A phenylalanine, one of an adjacent pair on a β-strand, stood out in the site studied on the Calx-beta domain of human sodium/calcium exchanger 1. The binder was a nanobody. All structures and shifts in binding were predicted by computation, and none was checked by measurement.

Target sequence: ATVTIFDDDHAGIFTFEEPVTHVSESIGIMEVKVLRTSGARGNVIVPYKTIEGTARGGGEDFEDTCGELEFQNDEIVKTISVKVIDDEEYEKNKTFFLEIG

Starting nanobody: EVQVVESGGGLVQPGGSLRLSCAASGFTSPFSDYDIAWYRQAPGNQHERVAIIEADGEPEYRDSVKGRFTISRDNAKNTGYLQMNSLKSEDTAVYYCATWIASYDYAHGAEPYWGQGTQVTVSS

Computed backbone of the complex, before any changes:
């Protein structure tokens, strides 16, 4: 018989749980899950950062956030937190991005 | 497939001008539905947004480039432009074009479509 051994030898593939997240700026802290799939072997550091789109960083629409997620061996989910600023001059929806890797 | 390609970079002397182009293709929606932004990154620094022109045509600039740079778009050609005048040595960086569908989101996990970057070097 053929035995296919899948993926406890792989560090994994890192993705966001959802490709798009809609939040009200009144949420305060936005939490975004990063999933580790197709393997969970070893300790892996995954850097992340915010990128301005139409939303401005620097504490205007959100606080610039960068850091590292440290996935321990067998960890499969971790969370990035980004502070979203609620100002009273809402005009239209604004977008920023998170990048991992 | 979606592609974004920057062009127009080069070596110029202080006070010179360059025009960068951002050619986009492969979108399933009209280019007029997309925001276009230019970013730059010098060695050791993070990306900084230099200019943005929204789908509704309103441009916005980083303070350090206001009056010197002009962003524009030609939706019929699926192209964005950054006219850079009065260039200074501190403008030296790799310039990246990014585009994404204009949306109602306050926060967004999806990445924009990026080009590979074009080098701008301002040196005497």
């Amino acid at each position: 018989a053929t035995v296919t051994i899948f993926d406890d030898d792989h560090a994994g593939i890192f993705t966001f749980e959802e490709p798009v997240t809609h939040v009200s700026e009144s949420i305060g802290i936005m939490e975004v899950k990063v999933l580790r799939t197709s393997g969970a072997r070893g300790n892996v550091i995954v850097p992340y950062k915010t990128i301005e789109g139409t939303a401005r960083g620097g504490g205007e629409d959100f606080e610039d956030t960068c850091g590292e997620l440290e996935f321990q061996n067998d960890e499969i989910v971790k969370t990035i937190s980004v502070k979203v600023i609620d100002d009273e001059e809402y005009e239209k929806n604004k977008t920023f991005f998170l990048e991992i890797g | 497939e979606v592609q974004v390609v920057e062009s127009g970079g080069g070596l110029v002397q202080p006070g010179g001008s360059l025009r960068l182009s951002c050619a986009a293709s492969g979108f399933t929606s009209p280019f007029s539905d997309y925001d276009i932004a230019w970013y730059r990154q010098a060695p050791g620094n993070q990306h900084e947004r230099v200019a943005i022109i929204e789908a509704d045509g309103e441009p916005e600039y980083r303070d350090s480039v206001k009056g010197r740079f002009t962003i524009s778009r030609d939706n019929a050609k699926n192209t964005g432009y950054l006219q850079m005048n009065s260039l200074k040595s501190e403008d030296t960086a790799v310039y990246y074009c990014a585009t994404w569908i204009a949306s109602y989101d306050y926060a967004h996990g999806a990445e924009p479509y990026w080009g590979q970057g074009t080098q701008v070097t301002v040196s005497s």

Numbering ran sequentially along each chain, without an antibody scheme. In the starting model, which served as the first lead, nanobody framework and CDR2 residues met the target between I51 and R56, while CDR3 reached target H22, V23, N93, K94 and F97.

## Round 1

Y104S, H108V and G109S, all in CDR3, were together predicted to have no appreciable effect on binding. V108 and S109 replaced glancing contacts with backbone hydrogen bonds to target T21, F96 and L98. However, S104 lost tyrosine's hold on target N93, and binder E54 lost its salt bridge to target K92. Gains and losses may have cancelled, and the starting design was retained.

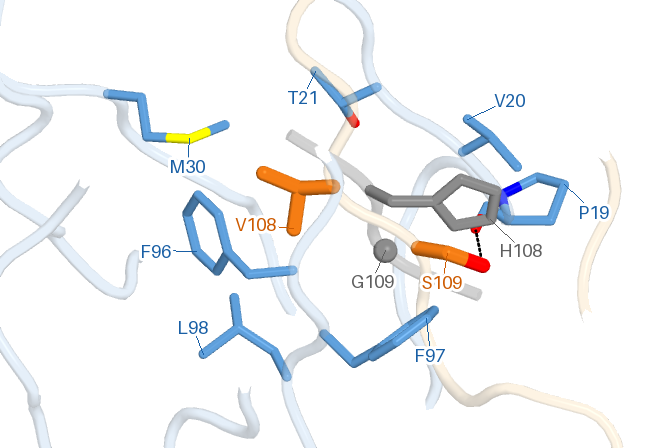
H108V and G109S near target T21, F96 and L98, with old side chains gray, new ones orange and target residues blue. In every panel, a dashed line is a polar contact in that particular model; some don't hold up in repeat predictions, and the text doesn't count them.

## Round 2

The variant carrying E60D, Y106F and H108V was expected to bind more strongly than the current lead, and replaced it. In CDR2, the shorter D60 kept the salt bridge to target R56. In CDR3, F106 extended its packing beyond target V23 to E25, V84, K94 and F96, while V108 settled against target M30, F96 and L98, which histidine had only grazed. New backbone bonds to target T21, V23 and F96 suggested strand-like pairing, although no single change could be credited.

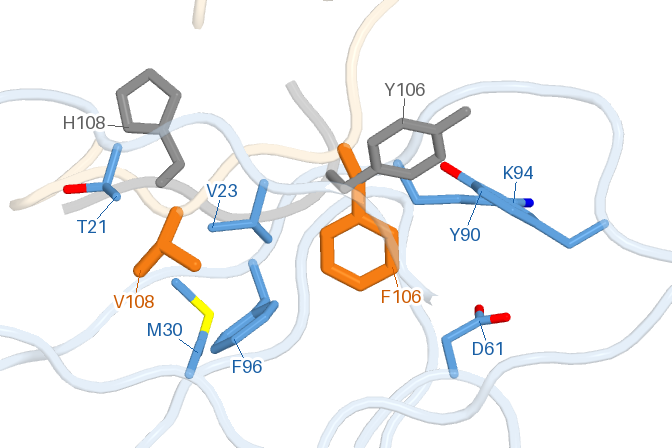
Y106F and H108V among target V23, M30, K94 and F96.

## Round 3

With A107H and P112L, the nanobody was modelled to bind much like the current lead, which was kept. H107 added target V20 and T95 to alanine's contact with H22, and L112 reached target I51 as well as F97. The loss of a backbone bond between binder G109 and target F96 may have offset this extra CDR3 packing.

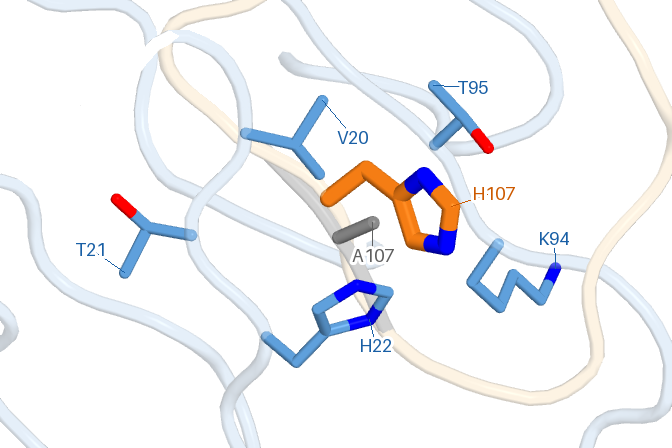
A107H beside target V20, H22 and T95.

## Round 4

Y61N, W100S and Y104K were predicted to weaken binding and were dropped. N61 in CDR2 kept the backbone bond to target R56, and K104, like tyrosine, only brushed target N93. In CDR3, W100 had spanned target G53 and F97, whereas serine reached only F97. Removing the broad indole ring was a plausible but unisolated cause.

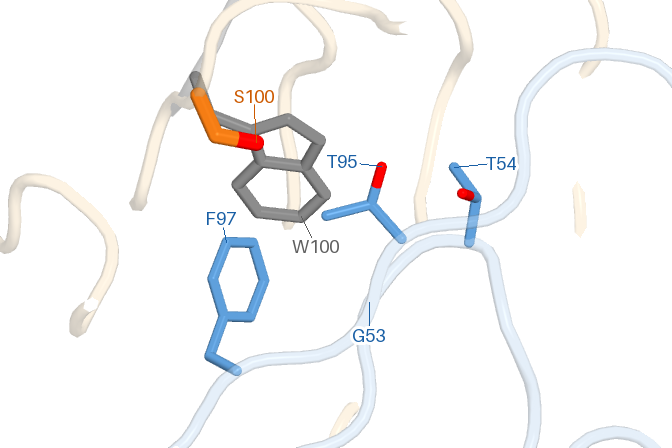
W100S near target G53 and F97.

## Round 5

The F106V variant was expected to show weaker binding than the current lead and was set aside. Valine still touched target V23 and F96 but no longer E25, V84 or K94, and binder A107 and G109 lost backbone bonds to the target's K94–F96 stretch. The ring probably both filled this pocket and held neighbouring CDR3 residues in register.

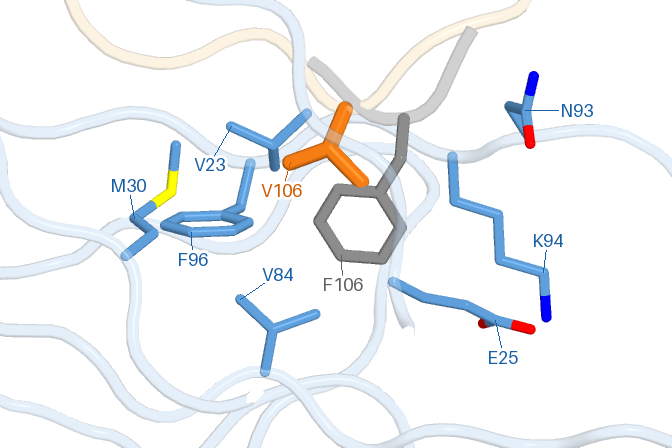
F106V among target V23, E25, V84, K94 and F96.

## Round 6

With P112Y, the nanobody was modelled to bind more loosely, so proline stayed. Tyrosine preserved the contact with target F97 and added I51, so the contacts did not explain the result. Proline's restricted backbone or compact size may have suited the end of CDR3 better than an aromatic ring.

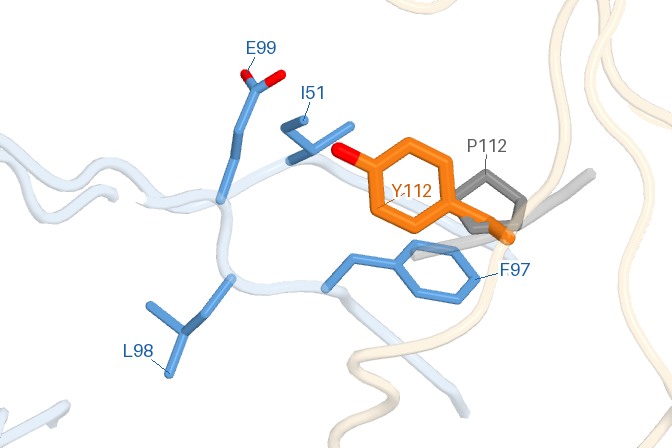
P112Y beside target I51 and F97.

## Round 7

Y104S, F106Y and E111H were predicted to leave binding about the same and were not adopted. S104 gained a backbone bond to target N93, Y106 hydrogen-bonded to target E25, and H111 rested against target E99. Meanwhile, binder A107 and G109 lost backbone bonds to target K94, F96 and L98, perhaps balancing those gains.

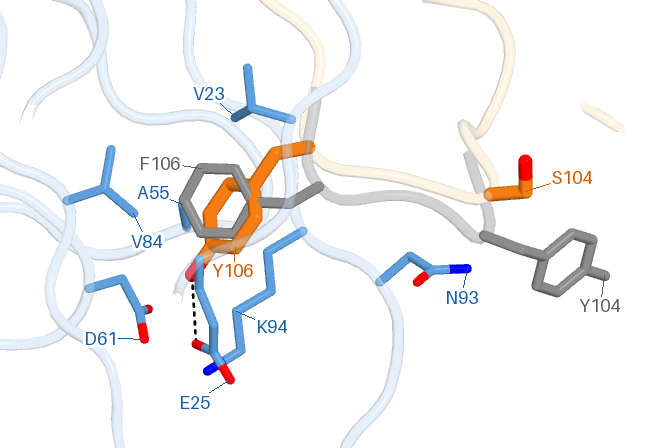
F106Y and Y104S near target V23, E25, N93 and K94.

## Round 8

The S103Y and G109M variant was expected to bind more strongly and became the current lead. Where serine had made only faint contacts, Y103 lay against target V20 and H22. M109 kept glycine's backbone bonds to target F96 and L98 while covering V20, T95 and F97. Together, the larger CDR3 side chains probably buried more nonpolar surface without disturbing the pairing.

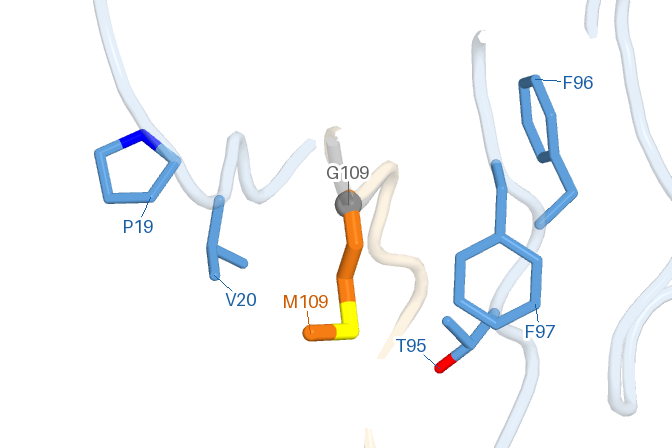
G109M among target V20, T95 and F97.

## Round 9

With E111S alone, the nanobody was modelled to bind more tightly, and the change was carried forward. Neither glutamate nor serine made much direct contact near target F97, but framework W114 of the binder gained a hydrogen bond to target E99. Removing a negative charge near that glutamate likely relieved repulsion.

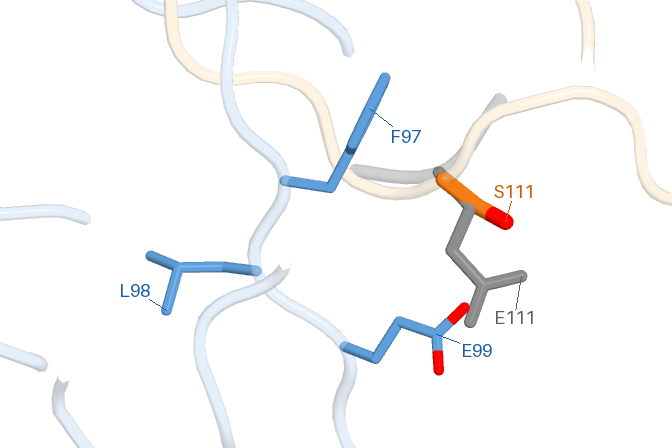
E111S near target F97, L98 and E99.

## Round 10

D105G, A107V and A110G were predicted to improve binding, and all three entered the current lead. V107 kept alanine's backbone bonds and added packing against target V20, H22 and T95, as suits a β-branched residue in a strand. G105 gave up contact with target H22, and G110 loosened its hold on target F16 and P19. Valine's packing or glycine's flexibility could have outweighed these losses.

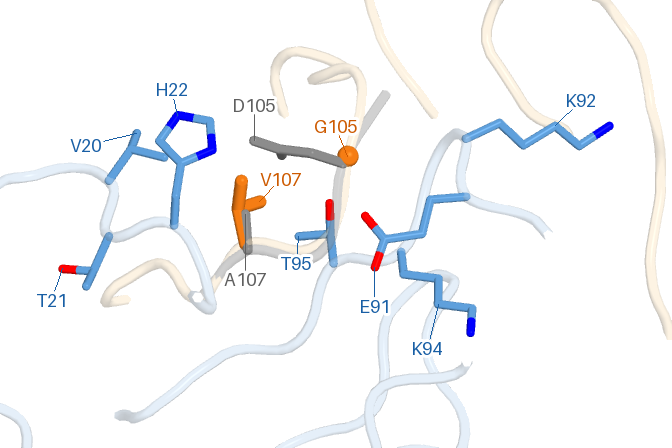
A107V and D105G near target V20, H22, K92 and T95.

## Round 11

The F106E and V107T variant was expected to show far weaker binding than the current lead and was discarded. E106 lost the ring's packing against target V23, D61, K94 and F96 and brought a like charge close to target E25. T107 traded packing against target T95 for a hydrogen bond. The carboxylate seemed the likelier cause, although the changes were not separated.

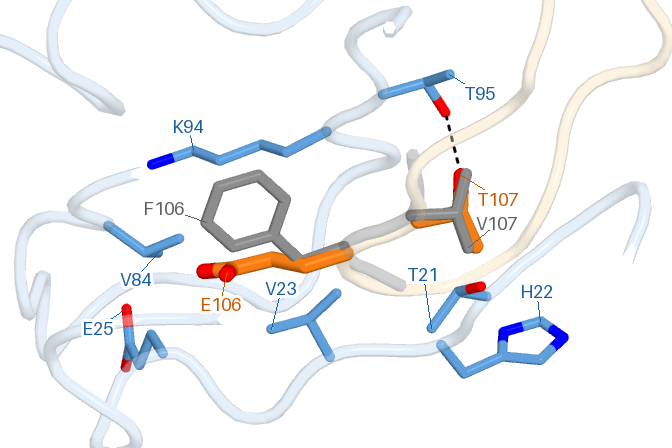
F106E and V107T among target V23, E25, K94 and T95.

## Round 12

With W100H and P112F, the nanobody was modelled to bind more loosely, and neither change was kept. The smaller H100 retained target F97 but exchanged G53 for T95. F112 reached target I51 while binder W114 lost it, suggesting competition for that surface, and binder S111 lost its hydrogen bond to target E99. Either change could have been responsible.

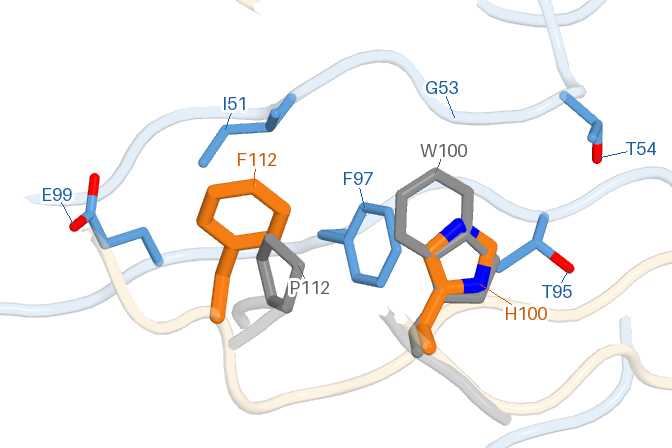
W100H and P112F near target I51, G53, T95 and F97.

## Round 13

V107S was predicted to weaken binding, so valine remained. Serine preserved the backbone bonds to target K94 and F96 and hydrogen-bonded to T95, but lost packing against target V20 and T95. This single change suggested that nonpolar bulk served the position better than an added polar bond.

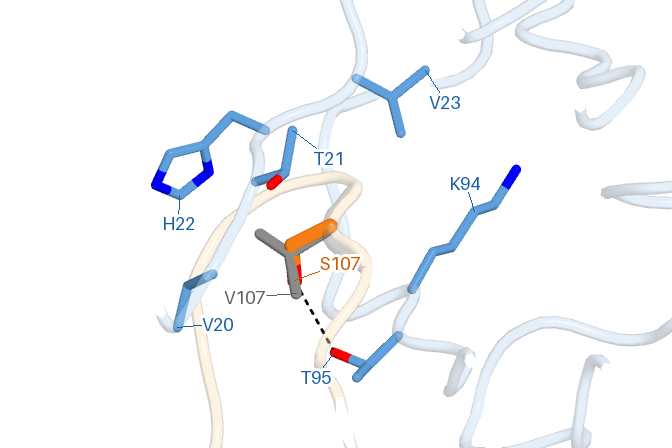
V107S beside target V20, H22 and T95.

## Round 14

The F106Y variant was expected to bind far more weakly than the current lead and was rejected. Tyrosine kept the ring contacts and added hydrogen bonds to the backbone of target D61 and I85. However, binder V107 lost target V20 and T95, and binder G105 swapped a backbone bond from target K92 to E91. Accommodating the hydroxyl may have displaced the loop. That cost apparently depended on context, since tyrosine had been tolerated in round 7 with different neighbours, including A107.

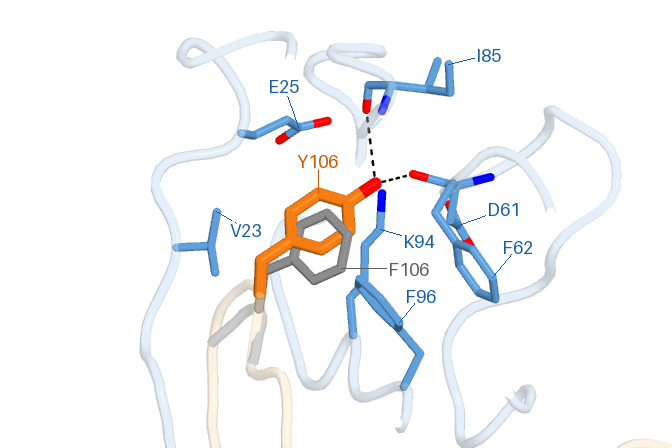
F106Y among target V23, D61, I85 and F96.

## Round 15

With G105Y, V107H and G110F, the nanobody was modelled to bind more loosely, and the current lead stood. Y105 added a backbone bond to target E91, and F110 covered target F16, E18 and P19, but H107 lost target T95 and binder V108 lost target F97. The added bulk may have strained CDR3, though no individual change could be blamed.

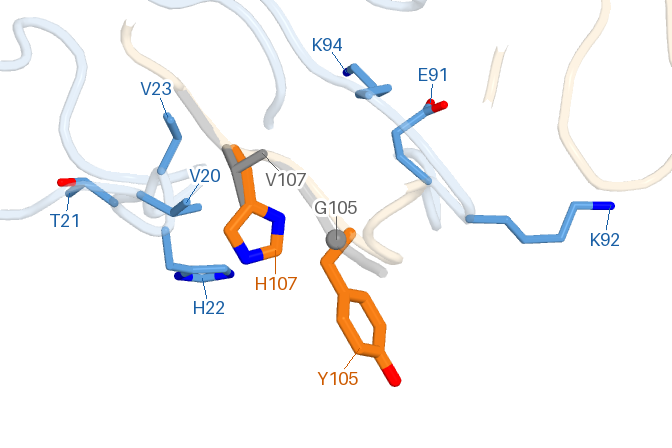
V107H and G105Y near target V20, H22, E91 and K92.

## Round 16

M109L was predicted to have essentially no effect on binding, and methionine was retained. Leucine reproduced its packing against target V20, T95 and F97 and its backbone bonds to F96 and L98, suggesting that either hydrophobic side chain could cover this patch.

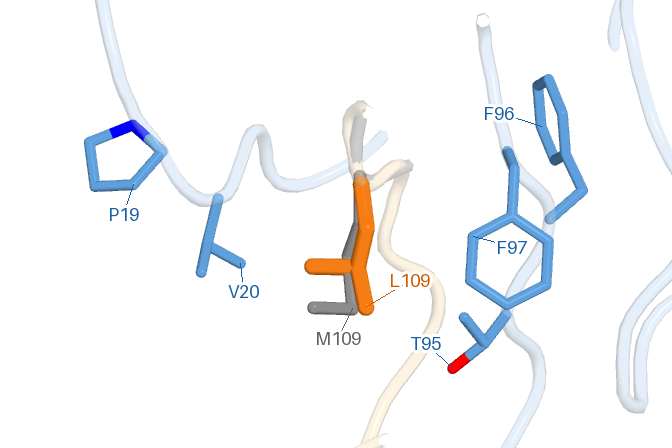
M109L beside target V20, T95 and F97.

## Final design and target preferences

The best design emerged from round 10 and was predicted to bind far better than the starting nanobody. It carried E60D, S103Y, D105G, Y106F, A107V, H108V, G109M, A110G and E111S.

Final sequence: EVQVVESGGGLVQPGGSLRLSCAASGFTSPFSDYDIAWYRQAPGNQHERVAIIEADGEPDYRDSVKGRFTISRDNAKNTGYLQMNSLKSEDTAVYYCATWIAYYGFVVMGSPYWGQGTQVTVSS

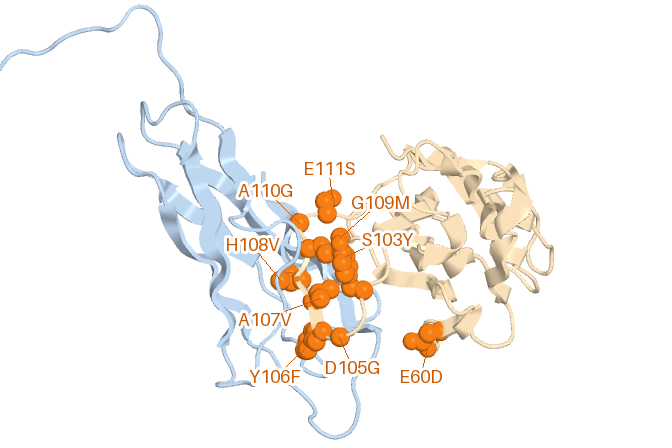
The whole final complex, with the target pale blue, the nanobody pale orange and side chains differing from the start as orange spheres.

The predictions favored a CDR3 whose residues 105–109 paired through their backbone with target T21–V23 and K92–L98, bearing largely nonpolar side chains. Single changes supported phenylalanine at binder position 106, valine at 107, methionine or leucine at 109, a small neutral residue at 111 near target E99, and proline at 112. Binder W100, Y103, V108 and the glycines at 105 and 110 were supported only in combinations. Outside CDR3, binder Y39 and W114 covered target I51, and an acidic residue at 60 met target R56.

The predictions disfavored a smaller or acidic residue at binder position 106, and even tyrosine there in the final loop. They also argued against serine at 107, glutamate at 111 and an aromatic ring at 112. Added hydrogen bonds or bulk brought little predicted benefit when they came at the expense of the loop's existing pairing and nonpolar packing.